Changing a nanobody against a DUF3846 domain-containing protein from Gemmiger

The starting design is a 117-residue nanobody that meets its target, a DUF3846 domain-containing protein from Gemmiger, with all three CDRs and some framework. Every structure and binding effect here is computed, and none is measured.

Target sequence: MNQNEEIRVLYVQPGKYPEEIKIPNTLETFQKYVCGSIESVRLDRDAYIICNDEGKLLPLPPNRLYGPTDFFAGPFLICGDGGEDLISLTDSQITKLQNMRKNITHP

Starting design: EVQLVESGGGLVQPGGSLRLSCAASGGDFDYSLMGWFRQAPGKEREFVAAIITSNGKTAYADSVKGRFTISADNSKNTAYLQMNSLKPEDTAVYYCAKLDKLDPPDWGQGTLVTVSS

Numbering runs sequentially along each chain, without an antibody scheme. The binder's CDR1, CDR2 and framework F47 cover the target's stretch from P61 to F71. In CDR3, L99 pairs backbones with the target's L65, while L102 nestles among the target's V12, F76, I78, L97 and M100. Each trial modifies the working design, meaning the best one so far, and is compared with it.

Trial 1 combines Y31L in CDR1 with K101Y in CDR3. Y31 rests on the target's P68, while K101 hydrogen-bonds through backbone to the target's R64 and lies against its R101 and K102. Under these changes, the interface is predicted to become weaker. L31 keeps P68, and Y101 turns to the target's L43, L65, Y66 and F72. Both Y101 and the binder's L102 lack the earlier bonds to R64, so a disturbed CDR3 may outweigh the new packing.

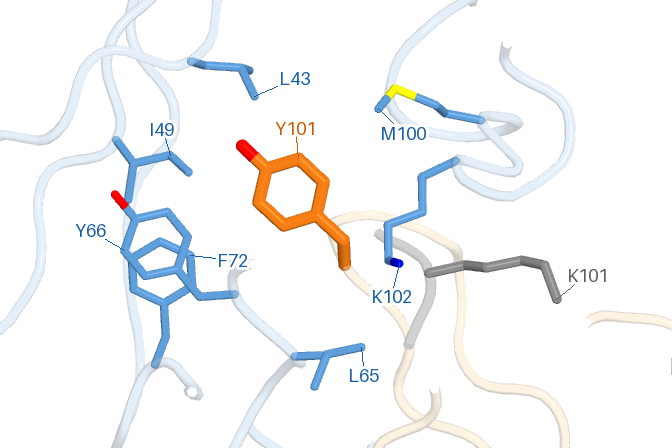
K101Y near the target's L65, Y66 and F72, with the old side chain gray, the new one orange and target residues blue. These views use one predicted model apiece and draw its polar contacts as dashes; the discussion ignores those that don't recur across predictions.

Trial 2 makes L33Q in CDR1 and D103N in CDR3. L33 lies against the target's P62, R64 and L65, and D103 hydrogen-bonds to its R64 and M100. The way I see it, this is a large predicted loss for binding. No reliable pose emerges. A polar amide may suit the greasy site at 33 poorly, but the two effects cannot be separated.

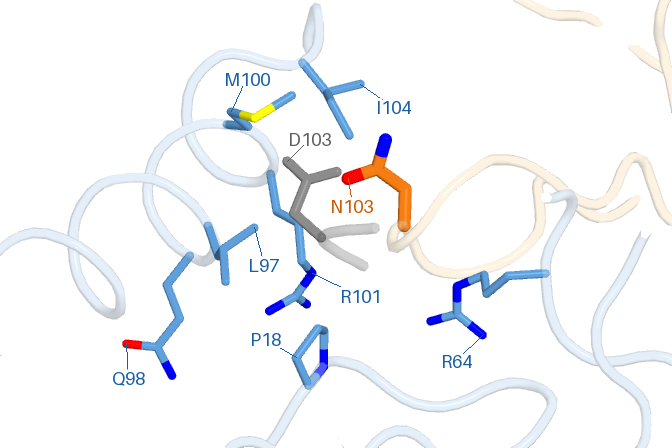
D103N with the target's R64, M100 and R101.

Trial 3 pairs D100H with K101I. D100 touches the target's L65, and K101 sits near the like charge of the target's R101. The computed binding call is a large loss. The model cannot place this variant with confidence, so removing a possible repulsion is evidently not enough in this combination.

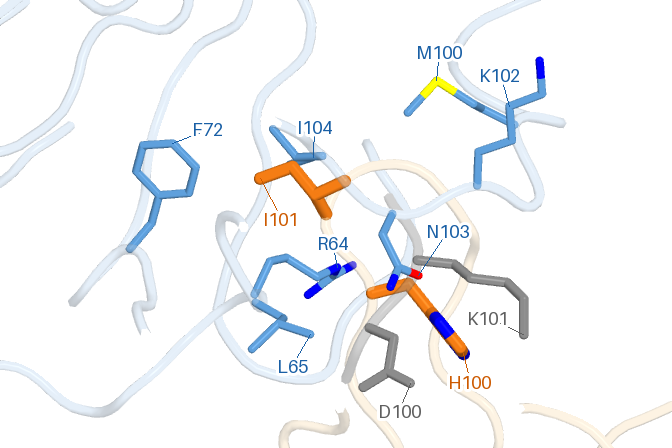
K101I and D100H laid onto the earlier design's pose, near the target's R64, L65 and K102.

Trial 4 is A59D in CDR2, where alanine touches the target's P62. In this variant, predicted recognition of the target is poorer than in the working design. Aspartate still meets P62, probably paying to shed water beside a ring that offers its charge no partner.

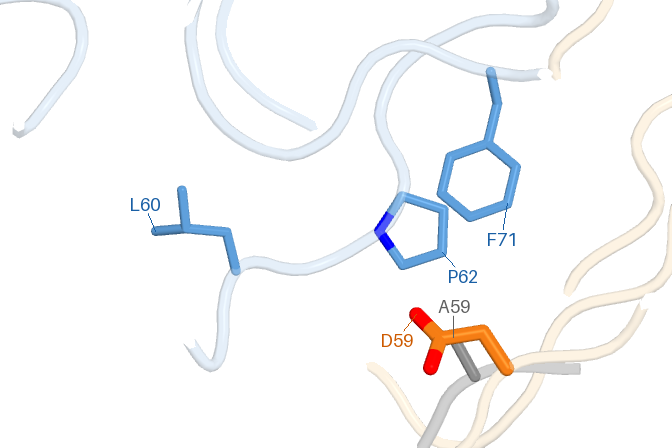
A59D beside the target's L60, P62 and F71.

Trial 5 is L99V, at the residue that pairs backbones with the target's L65. Under L99V, the modelled interface becomes much weaker, and the pose is uncertain. A backbone bond needs no particular side chain, so I suspect leucine's shape helps hold the base of CDR3 in position.

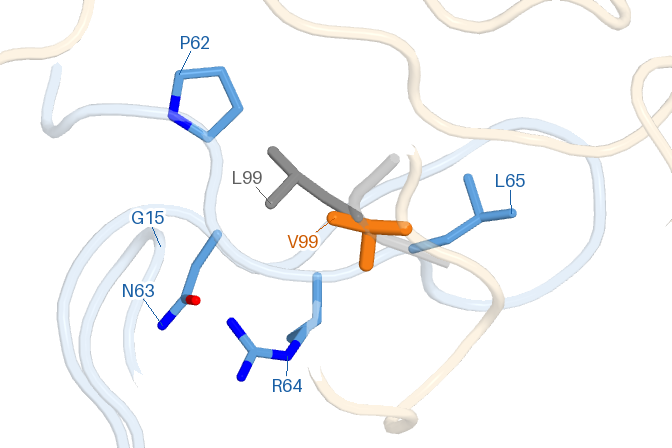
L99V near the target's N63, R64 and L65.

Trial 6 combines L99D and D103V, at residues whose backbones bond to the target's L65 and M100, respectively. I read the prediction as a large loss for binding. There is no trustworthy pose to inspect. Losing leucine could again matter, though D103V may contribute.

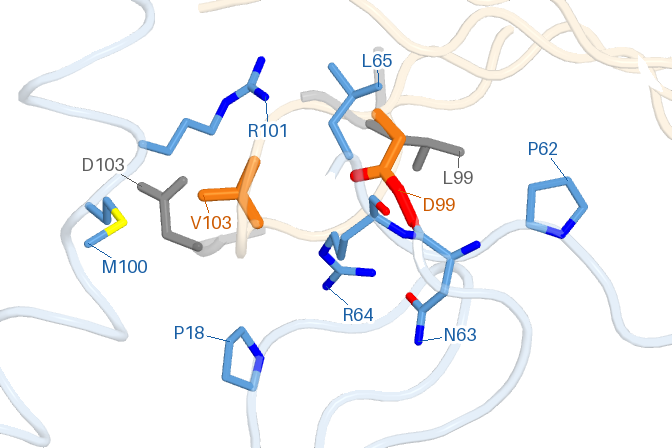
D103V and L99D with the target's R64, L65 and M100.

Trial 7 is S32H in CDR1, where serine only grazes the target's L65. The predicted binding call is essentially no change. Histidine also just brushes L65, suggesting that this side chain has little role in the interface. The working design keeps serine.

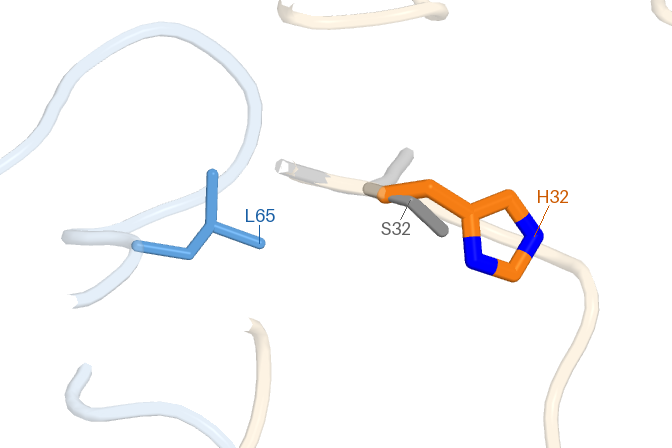
S32H beside the target's L65.

Trial 8 tries A59I, replacing the alanine against the target's P62. In this variant, computed recognition is about equal to that of the working design, which keeps alanine. Isoleucine trades P62 for the target's F71. Set beside A59D, this suggests that the site tolerates nonpolar bulk better than negative charge.

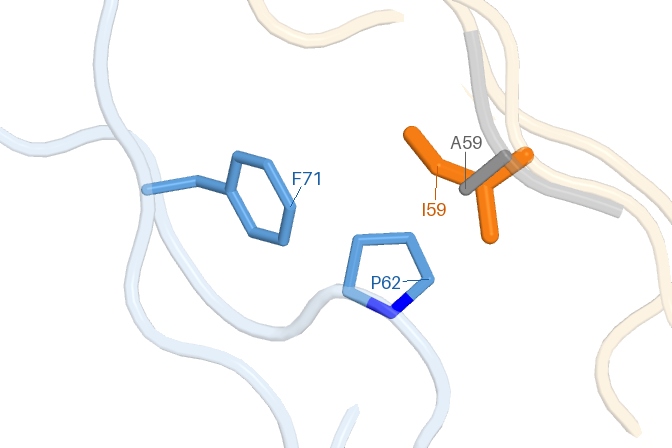
A59I with the target's P62 and F71.

Trial 9 makes L99M and K101R, at residues with backbone bonds to the target's L65 and R64, respectively. Under this pair, the interface is expected to become much weaker. Those bonds survive, but the binder's L102 loses the target's V12 and I78 and its own bond to R64, picking up L43. Even conservative replacements seem able to unseat the loop's tip.

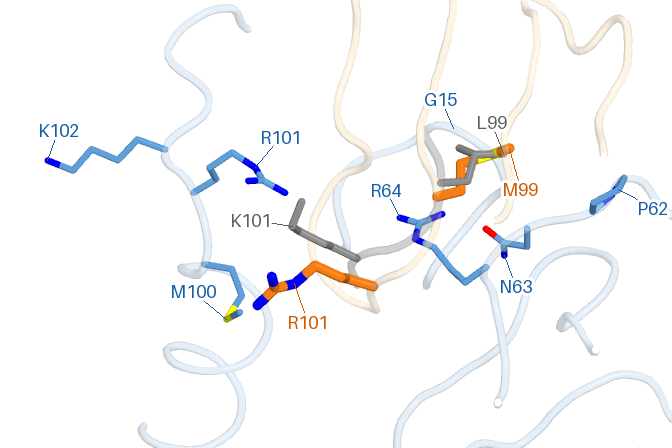
K101R and L99M near the target's N63, R64 and R101.

Trial 10 combines Y31L and D103Y. Y31 rests on the target's P68, and D103 bonds to its R64 and M100. As I see it, the pair is a predicted gain for binding, and both changes enter the working design. L31 retains P68. Y103 gives up the R64 bond but keeps the backbone bond to M100 and spreads over the target's Y17, P18, Q98 and N99. That added ring packing is a plausible cause, although neither change is tested alone.

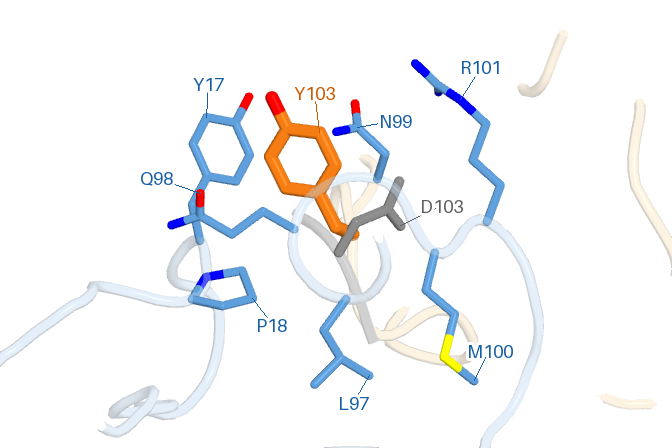
D103Y among the target's Y17, P18, Q98 and N99.

Trial 11 pairs I52N in CDR2 with P105G in CDR3. I52 lies over the target's L65, T69, D70 and F71, and P105 over its G15, K16 and Y17. The modelled binding call is a large loss, with no dependable pose. Asparagine removes a hydrophobic surface and glycine loosens the loop, and either could be costly.

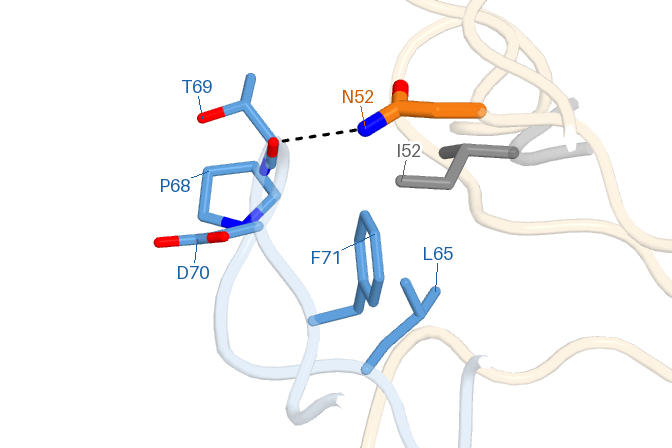
I52N with the target's L65, T69, D70 and F71.

Trial 12 is P105E alone, replacing that proline against the target's G15, K16 and Y17. In this variant, predicted recognition improves over the working design, so the change is carried forward. Glutamate only skims Y17, and its own contacts do not explain the gain. The binder may settle differently, since its F37 now reaches the target's G15, Y103 reaches L97 and P104 reaches R64, though Y103 loses its backbone bond to M100.

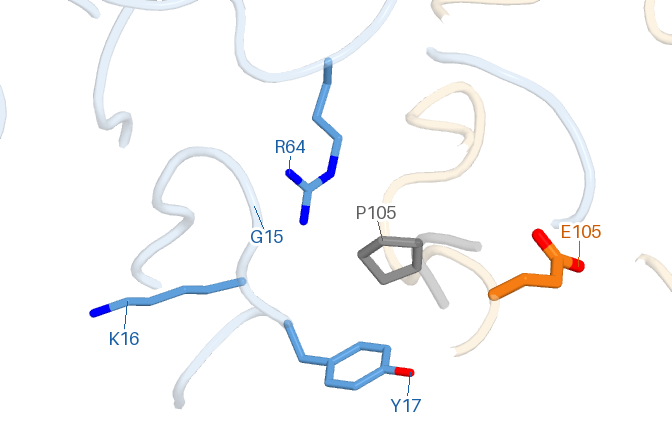
P105E near the target's G15, K16, Y17 and R64.

Trial 13 makes S54Y in CDR2 and P104Y in CDR3. S54 hydrogen-bonds to the backbone of the target's P68. P104 lies against the target's Y17 and R64, with a backbone bond to Y17. Under these changes, the predicted interface becomes much weaker. Y54 meets the target's P68 and T69, and Y104 its R101, but both hydrogen bonds vanish. The binder's L33 also loses P62, and L102 loses V12. The bulky rings may displace the binder, and a new salt bridge from E105 to the target's R64 does not compensate.

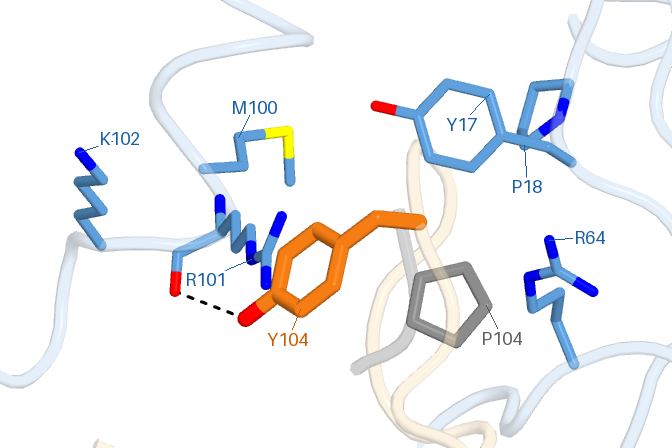
P104Y with the target's Y17, R64 and R101.

Trial 14 is L102F. Leucine occupies the pocket formed by the target's V12, P18, F76, I78 and L97, with a backbone bond to R64. To my eye, the prediction is a large loss for binding. Phenylalanine keeps all of this, adds the target's M100 and I104, and pairs backbones with its K102, while the binder's Y103 loses L97. The contacts hardly explain so large a drop, but the rigid ring may strain a pocket that fits leucine.

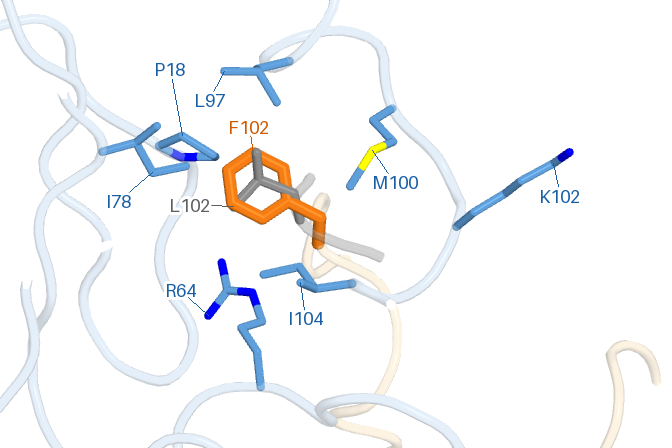
L102F among the target's P18, I78, L97 and M100.

Trial 15 combines L99K and D100H, replacing neighbors that both meet the target's L65. The computed binding call is a large loss, and no convincing pose is found. A charged residue at 99 may upset the loop's base, though histidine could share the blame.

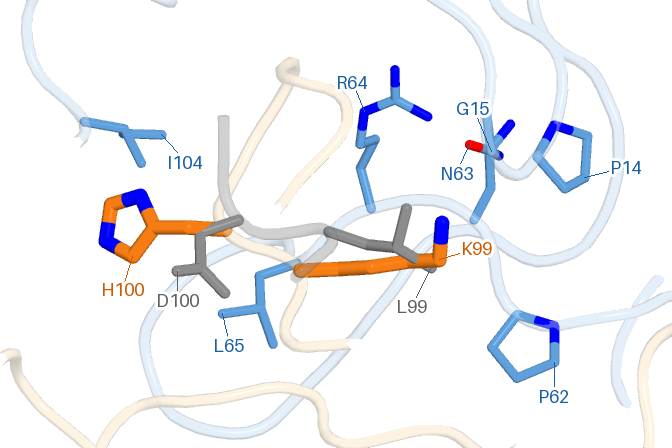
L99K and D100H near the target's N63, R64 and L65.

Trial 16 is L31F, where leucine touches the target's L65 and P68. In this variant, predicted recognition roughly matches the working design, so leucine stays. Phenylalanine keeps P68 but not L65. This position seems able to accommodate either an aliphatic or an aromatic side chain.

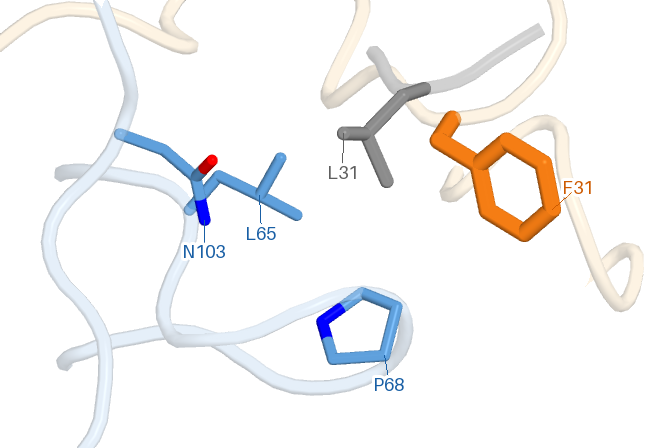
L31F beside the target's L65 and P68.

Trial 17 pairs L33T with K57R in CDR2. L33 covers the target's P62, R64 and L65, and K57 is near the like charge of its K56. Under this pair, the interface is predicted to become much weaker, with no clear placement. Arginine keeps the charge, while threonine is shorter and more polar than leucine. I suspect position 33, as with L33Q, but neither trial isolates it.

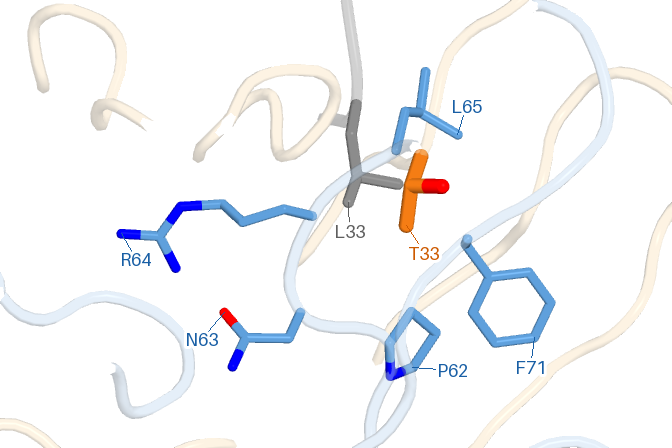
L33T with the target's P62, R64 and L65.

Trial 18 makes D100H and Y103G. D100 touches the target's L65, and Y103 its P18, L97 and Q98. The way I see it, this is a large predicted loss for binding. Histidine still meets L65, while glycine restores the backbone bond to the target's M100 but provides no side-chain packing. The missing ring is a likely cost, although every variant containing D100H also fares badly.

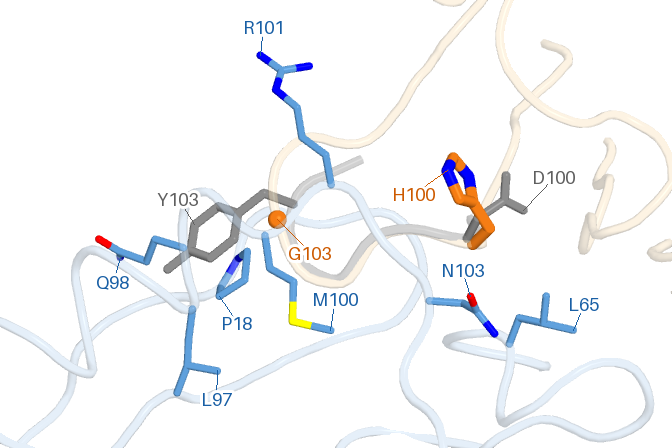
Y103G and D100H near the target's P18, L65, L97 and Q98.

The best design overall comes from trial 12 and carries Y31L, D103Y and P105E. It has a confidently modelled interface and is predicted to bind far better than the start.

Final design: EVQLVESGGGLVQPGGSLRLSCAASGGDFDLSLMGWFRQAPGKEREFVAAIITSNGKTAYADSVKGRFTISADNSKNTAYLQMNSLKPEDTAVYYCAKLDKLYPEDWGQGTLVTVSS

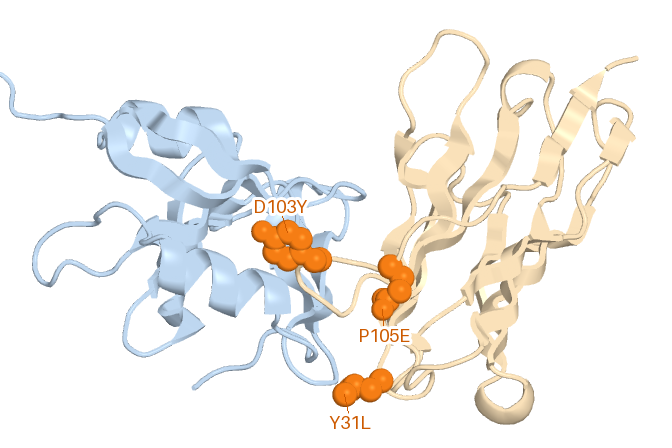
The whole final complex, with the target pale blue, the binder pale orange and side chains that differ from the start as orange spheres.

Against this target, the predictions favor a CDR3 that keeps its backbone bonds to the target's R64 and L65 and seats L102 in the pocket around the target's V12, F76 and I78. They prefer leucine to valine at binder position 99, and to phenylalanine at 102. Tyrosine at 103 appears to suit the surface formed by the target's P18, L97 and Q98, and glutamate is preferred to proline at 105 despite making little contact.

On the other side of the interface, the predictions favor hydrophobic L33 and I52 over the target's P62, L65 and F71, with a nonpolar residue at 59 and some freedom at 31 and 32. The case for keeping the binder's L33, I52, S54, D100, K101 and P104 rests on paired changes, so it is less certain. The predictions argue against negative charge beside the target's P62, against disturbing the base of CDR3, and against adding bulk merely to make more contacts.